The nanobody covered a surface of its target, a NUDIX family hydrolase from Bacillota, built largely from β-strands and bordered by loops and helices. Aromatic and aliphatic side chains lay there among charged ones, beside exposed stretches of backbone. Nothing was measured in the laboratory; every structure and every outcome was computed.

Target sequence: MEKTVNKNYVYQGRIIKVRNDDALAENGNPCKREIVEHRGGAAILAVEEKKFVYLVRQYRYAYEKELLEIPAGKIEENENPYDTAIRELEEELGLKADKIEPFGEVYPTPGYCNEIIRLYLAEKFVRTHTHFDDDEYLESFKLTLDEAIKMIMDGTIKDSKTIVALLKYKEMQKG

Starting nanobody: QVQLQESGGGLVQAGGSLRLSCAASGNTLDVYGMGWYRQAPGKEREFVAAIGVKGRTLYADSVKGRFTISRDNAKNTVYLQMNSLKPEDTAVYYCASQVGDYWGQGTQVTVSS

A model of the two together, with the target as the first chain:
Amino acid sequence: MEKTVNKNYVYQGRIIKVRNDDALAENGNPCKREIVEHRGGAAILAVEEKKFVYLVRQYRYAYEKELLEIPAGKIEENENPYDTAIRELEEELGLKADKIEPFGEVYPTPGYCNEIIRLYLAEKFVRTHTHFDDDEYLESFKLTLDEAIKMIMDGTIKDSKTIVALLKYKEMQKG
Amino acid sequence: QVQLQESGGGLVQAGGSLRLSCAASGNTLDVYGMGWYRQAPGKEREFVAAIGVKGRTLYADSVKGRFTISRDNAKNTVYLQMNSLKPEDTAVYYCASQVGDYWGQGTQVTVSS
Repeated sequence: MEKTVNKNYVYQGRIIKVRNDDALAENGNPCKREIVEHRGGAAILAVEEKKFVYLVRQYRYAYEKELLEIPAGKIEENENPYDTAIRELEEELGLKADKIEPFGEVYPTPGYCNEIIRLYLAEKFVRTHTHFDDDEYLESFKLTLDEAIKMIMDGTIKDSKTIVALLKYKEMQKG
Repeated sequence: QVQLQESGGGLVQAGGSLRLSCAASGNTLDVYGMGWYRQAPGKEREFVAAIGVKGRTLYADSVKGRFTISRDNAKNTVYLQMNSLKPEDTAVYYCASQVGDYWGQGTQVTVSS
């Protein structure tokens, strides 16, 4: 087990905090550990008829690209992840679910970031709106689960939480 | 409520082309993403192509380069241009909204070898 000696914050922003800690490695030698702190998020896989899944096209500034992803968002202050998932489903897709199921967790960058993304599954929902403002909802696509899996296998889908949720759901249908 | 009506199916020789249309009534298509799906006898319905509200498209790998989805919001219609047709493209083709449970009745496409 490694031990923290000092937590040294070098940046404290709105989204992340960055530390360069003084620590002891497992062999007791002094070392530095670069850590990114992030509050974490919730993501939700919406599935219709056990066969169709919903993805959104999300611009990711760090990659300067749009990615195909399941709806997701940052957990807000005083919000539990369950409510975050329901909120993001409605905000990004215009779908309302009254009940969703926990669907696991993902540590997307465990080598230096303590972000946890909590996954949820929605299998019952209704459409809440028939009209969207240009900027209110992300551009969405309904795919068959099988085609989404093919897009994982050929590299079209690269987002880790999306890959995990889709493959987990596919594997659950086998059993 | 949105009602969707496909048209343009038929019998065509392998290598030929067809253009499917999906006309909507009730609401405008410019507020929905739309997609095409197909179902061959004895098989599960599969995804073919989709076009989002902002015009971005996605295609199943089996149809990339051969099929093109487009929309004409003034006519409240979505199209599927199908080129270089193969016998394995034989199916009933359905249009559907990308959100909600709005499906057309389907149009038969038969590609003879």

Residues were numbered sequentially along each chain, not by an antibody convention. Substituted residues belonged to the nanobody, and their contact partners to the target. Each trial was made on, and compared with, the best design so far, termed the incumbent.

The first trial put aspartate in place of Ser97, a CDR3 residue whose backbone hydrogen-bonded to Lys142. This was predicted to be helpful, and the variant became the incumbent. Asp97 kept the backbone bond and added a salt bridge to Arg127, which may have steadied the loop against the target.

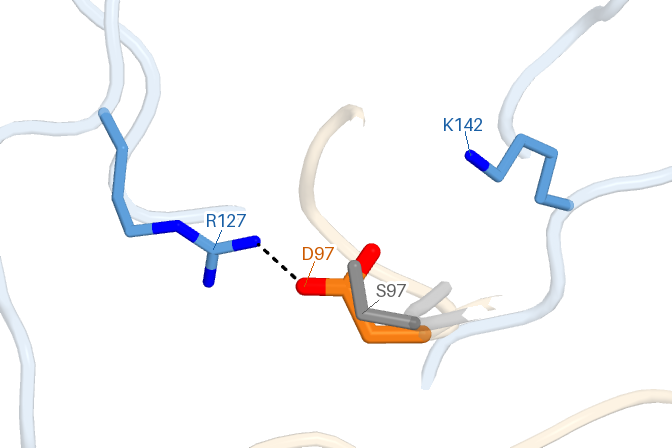
Aspartate in place of Ser97 near Arg127 and Lys142, with the old side chain gray, the new one orange and target residues blue. Dashes in these pictures mark polar contacts in a single prediction; the description keeps to bonds found in a majority of the models.

In CDR2, Lys54 lay against Glu139 and bonded to it through the backbone. Isoleucine in its place was predicted to be very harmful. Both contacts survived, so they did not explain the result; possibly a flexible, positive side chain suited this acidic neighbourhood better than a branched, nonpolar one.

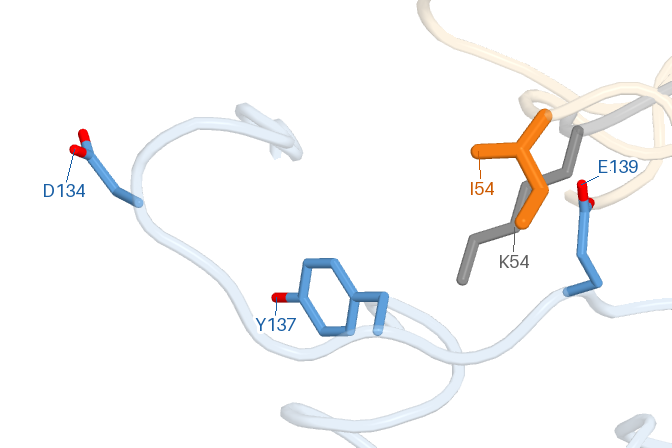
Isoleucine in place of Lys54, with the target's Asp134, Tyr137 and Glu139.

Serine was next tried in place of Val31, which rested on His131 from CDR1. The prediction was of a harmful change. Ser31 stayed against the histidine and even hydrogen-bonded to it, but the bond apparently did not make up for the lost nonpolar surface.

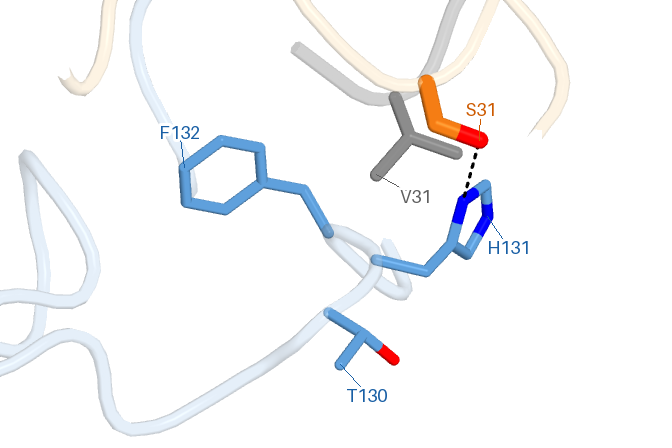
Serine in place of Val31, with the target's Thr130, His131 and Phe132.

Leu58, in the CDR2 region, nestled against Leu68, Phe141, Leu143 and Met151. With aspartate in its place, the predicted effect was severely harmful. No reliable binding arrangement emerged, probably because a carboxylate would have to shed its water on this hydrophobic patch with little compensation.

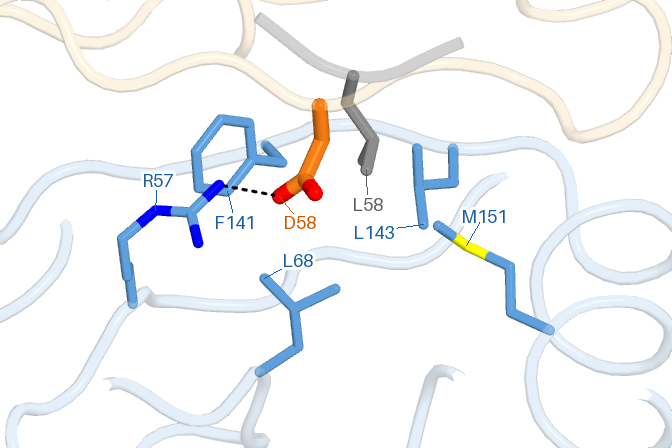
Aspartate in place of Leu58, with the target's Leu68, Phe141, Leu143 and Met151.

Another trial placed isoleucine at CDR3 position 99, in place of a valine that touched Arg127 and Phe132. Modest as it was chemically, the substitution was predicted to be harmful. Ile99 retained Phe132 but met Arg127 through a backbone hydrogen bond instead of close packing, suggesting that the extra carbon altered how the loop was seated.

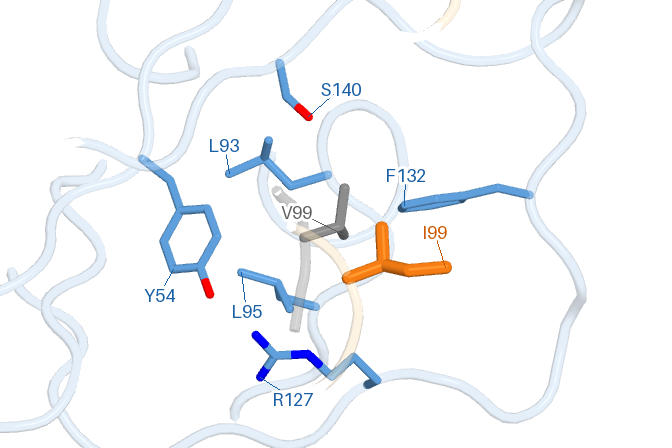
Isoleucine in place of Val99, with target residues including Leu93, Leu95, Arg127 and Phe132.

Gly52 of CDR2 only grazed Glu139, Ser140 and Phe141. Serine in its place was predicted to be strongly harmful. The serine hydrogen-bonded to Glu139 and lay against it, but the nanobody's Val53, Gly55 and Arg56 lost their backbone bonds to that glutamate. Even a small side chain seemed to disturb the turn that cradled it.

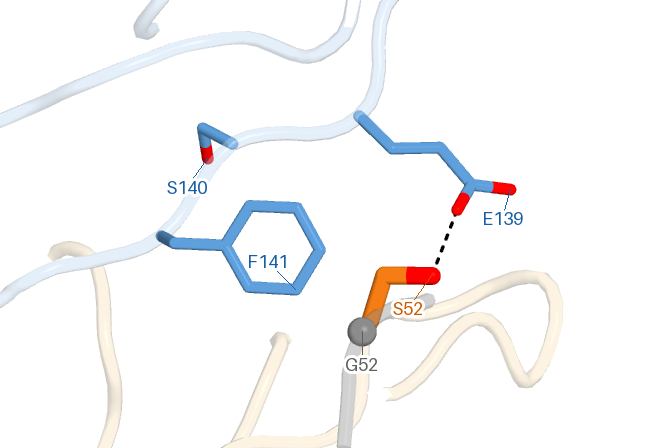
Serine in place of Gly52, with the target's Glu139, Ser140 and Phe141.

Lysine was then introduced in place of Val31, the neighbour of His131. This was predicted to be very harmful, and the complex could not be modelled with confidence. A long, charged side chain was presumably a poor substitute for a compact nonpolar contact.

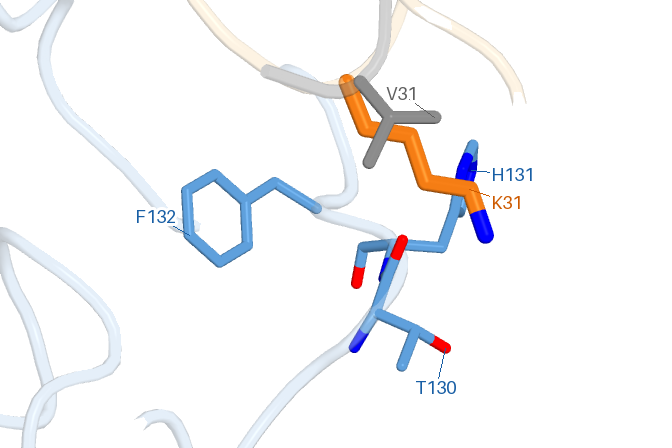
Lysine in place of Val31, laid onto the incumbent's pose near the target's His131 and Phe132.

Within CDR3, the backbone of Gly100 hydrogen-bonded to Lys142. The trial of valine in its place returned a severely harmful prediction. Val100 made no lasting contact, and the nanobody's Tyr32 and Asp97 both lost hold of Arg127. The loop may have needed the close approach, or the backbone angles, that glycine allows.

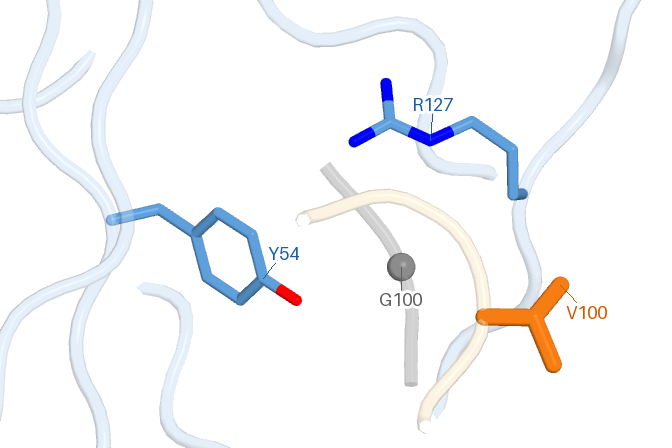
Valine in place of Gly100, with the target's Tyr54 and Arg127.

At the base of the same loop, glycine was put in place of Ala96, which just brushed Lys142. The effect was predicted to be very harmful. Gly96 had no persistent partner, but so faint a lost contact hardly accounted for the result. The methyl group may instead have supported the start of CDR3.

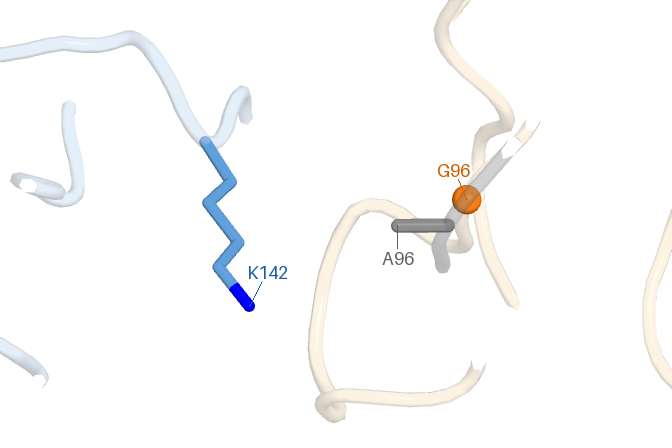
Glycine in place of Ala96, with the target's Lys142.

Glutamate in place of Leu58 brought a longer acid to the patch formed by Leu68, Phe141, Leu143 and Met151. It was predicted to be severely harmful, leaving no dependable model of the complex. The added reach over aspartate gave no relief, which pointed to charge on a greasy surface as the likely difficulty.

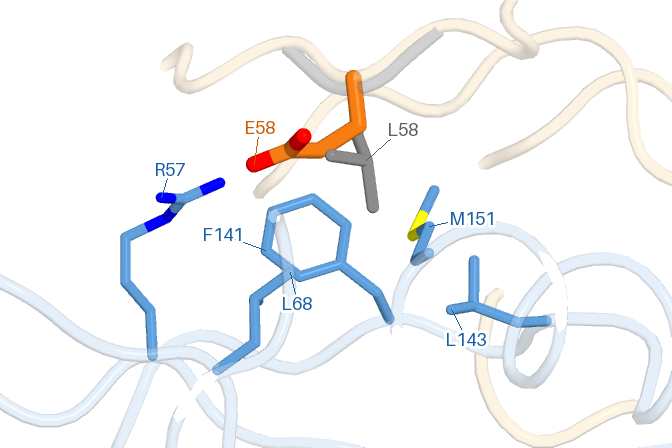
Glutamate in place of Leu58, laid onto the incumbent's pose near the target's Leu68, Phe141, Leu143 and Met151.

Asparagine was tested in place of Gly52, which skimmed the strand-side run from Glu139 to Phe141. Here the prediction was strongly harmful. The nanobody found no convincing position on the target, consistent with a site that had little room for a side chain.

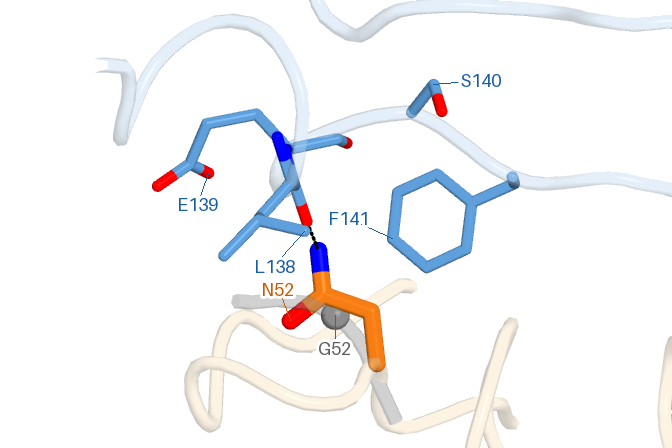
Asparagine in place of Gly52, with the target's Leu138 to Phe141.

The next trial put asparagine in place of Val31, against His131. It was predicted to be harmful, though less so than lysine. Asn31 left the histidine and settled on Phe132. All the polar replacements had fared worse than valine, implying a preference for a small hydrophobic group.

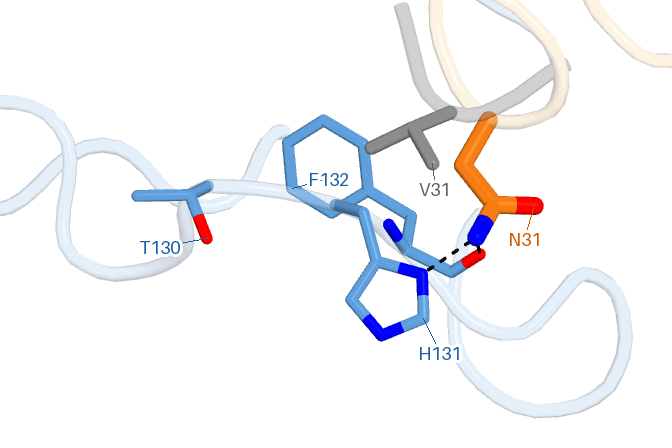
Asparagine in place of Val31, with the target's Thr130, His131 and Phe132.

Glutamine in place of Gly100, whose backbone bonded to Lys142, was predicted to be very harmful. Gln100 made only glancing contact with Arg127, from which the nanobody's Tyr32 and Asp97 again disengaged, while its Asp101 came near the like-charged Glu49. Since polar and nonpolar replacements did similar damage, the absence of a side chain was probably what mattered.

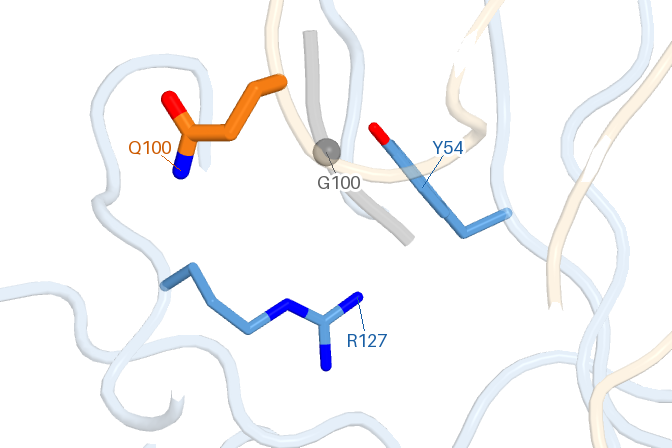
Glutamine in place of Gly100, with the target's Tyr54 and Arg127.

Putting glycine in place of Val99 removed the side chain that lay on Arg127 and Phe132. The predicted consequence was harmful. Only a backbone bond to Arg127 was left at this position. Together with the isoleucine result, this suggested a space fitted to about the size of valine.

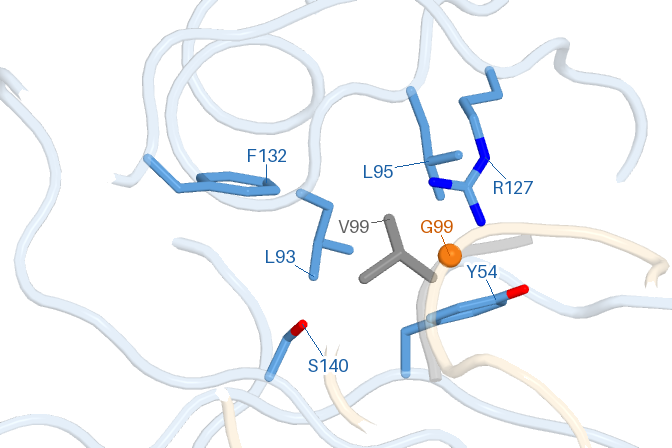
Glycine in place of Val99, with target residues including Leu93, Leu95, Arg127 and Phe132.

Arg56 of CDR2 formed salt bridges with Glu66 and Glu139 and a backbone bond to the latter, but it also pressed against the like-charged Arg57. Aspartate in its place was predicted to be severely harmful. No credible complex was obtained; repulsion from the glutamates plausibly outweighed any attraction to Arg57.

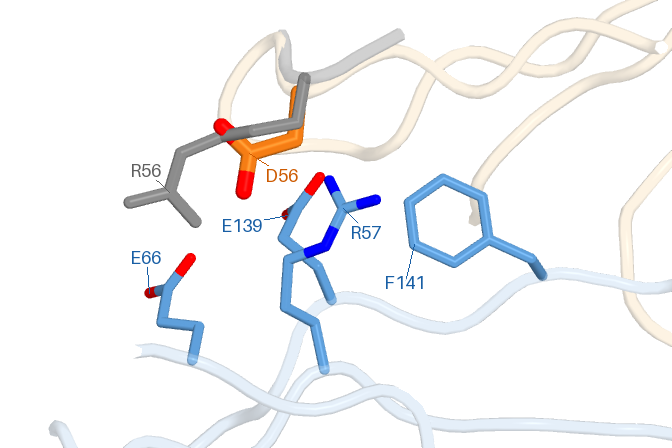
Aspartate in place of Arg56, with the target's Arg57, Glu66, Glu139 and Phe141.

Threonine in place of Arg56 offered a neutral side chain to the same cluster of Arg57, Glu66 and Glu139. The substitution was predicted to be helpful and was carried into a new incumbent. Thr56 gave up the salt bridges but kept the backbone bond, hydrogen-bonded to both Arg57 and Glu139, and lay against Arg57 and Phe141. A hydroxyl can both donate and accept hydrogen bonds, so it probably suited partners of opposite charge while repelling neither.

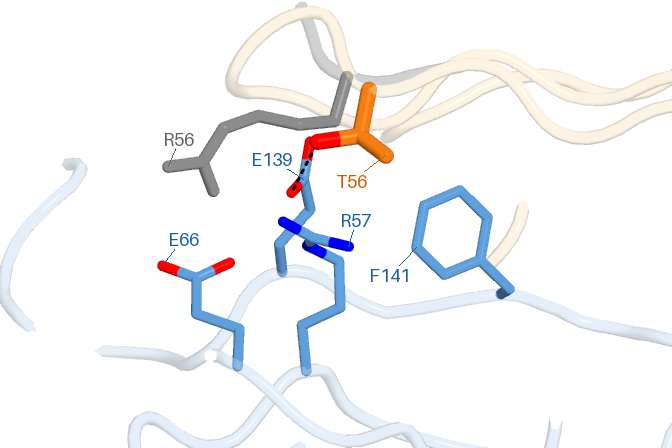
Threonine in place of Arg56, with the target's Arg57, Glu66, Glu139 and Phe141.

Proline was then tried in place of Asp97, which held a salt bridge to Arg127 and a backbone bond to Lys142. This was predicted to be helpful, and the variant succeeded as incumbent. Pro97 merely skirted both residues, but its neighbours shifted: the nanobody's Val99 moved from Phe132 onto Arg127, Asp101 met Glu48, and Trp103 met Lys142. The salt bridge was thus dispensable. Proline's ring may have steadied CDR3 from within, as aspartate perhaps had by tethering it.

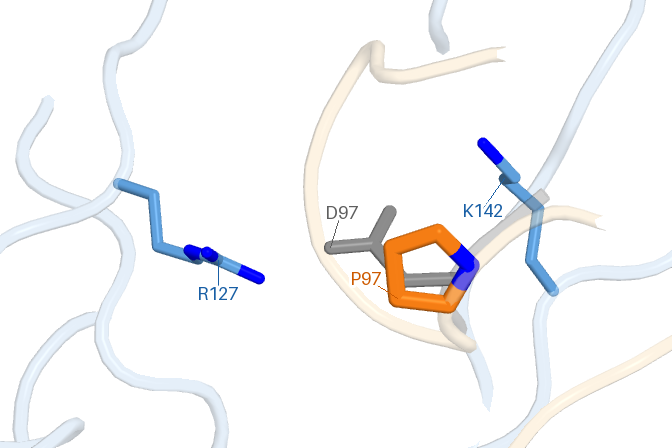
Proline in place of Asp97, with the target's Arg127 and Lys142.

In CDR1, valine was put in place of Thr28, which had no consistent partner. It was predicted to be harmless, with no real gain, and the incumbent stood. Val28 lightly touched Phe132. The nanobody's Val31 and Tyr32 gained contact with Tyr137, and Tyr32 bonded to the backbone of Leu93, while its Val99 and Tyr102 lost Arg127. These changes may simply have offset one another.

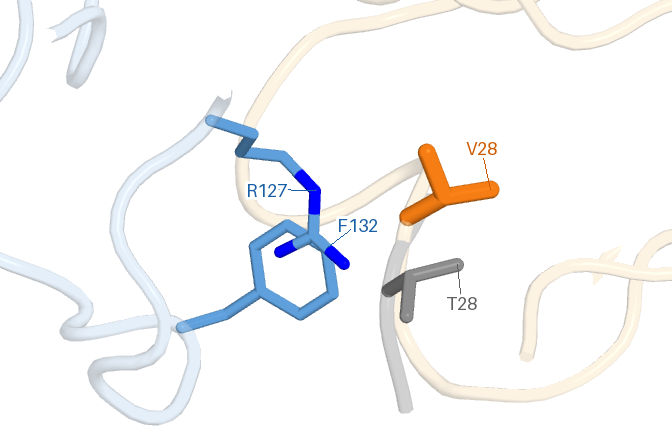
Valine in place of Thr28, with the target's Arg127 and Phe132.

The best design overall therefore carried threonine in place of Arg56 and proline in place of the original Ser97. It was predicted to be far better than the starting nanobody, with a confidently modelled interface.

Final nanobody: QVQLQESGGGLVQAGGSLRLSCAASGNTLDVYGMGWYRQAPGKEREFVAAIGVKGTTLYADSVKGRFTISRDNAKNTVYLQMNSLKPEDTAVYYCAPQVGDYWGQGTQVTVSS

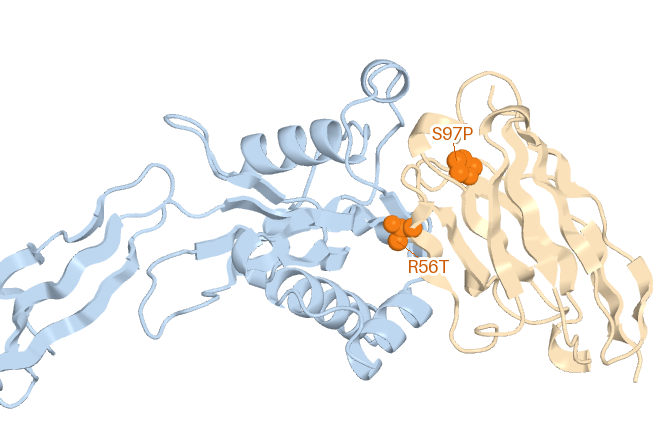
The final complex, with the target pale blue, the nanobody pale orange and the side chains that differ from the start as orange spheres.

Taken together, the predictions favoured a binder that gripped the target's Glu139 with the backbone of CDR2 and its Lys142 with that of CDR3. On the nanobody, this called for glycine at 52 and 100, alanine at 96 and proline at 97, residues that seemed to act mainly through loop shape. They also favoured leucine at 58 on the hydrophobic patch around the target's Leu68 and Phe141, valine at 99 against Arg127, valine at 31, and lysine over isoleucine at 54. Between the target's opposing charges, position 56 did best with small, neutral, polar threonine. The framework's Tyr37, Phe47 and Trp103 added aromatic contacts around the target's Phe52 and Leu143, although they were never varied. The predictions argued against acids at 56 or 58, polar residues at 31, a larger or smaller residue at 99, and side chains at either glycine, even one that offered a new hydrogen bond.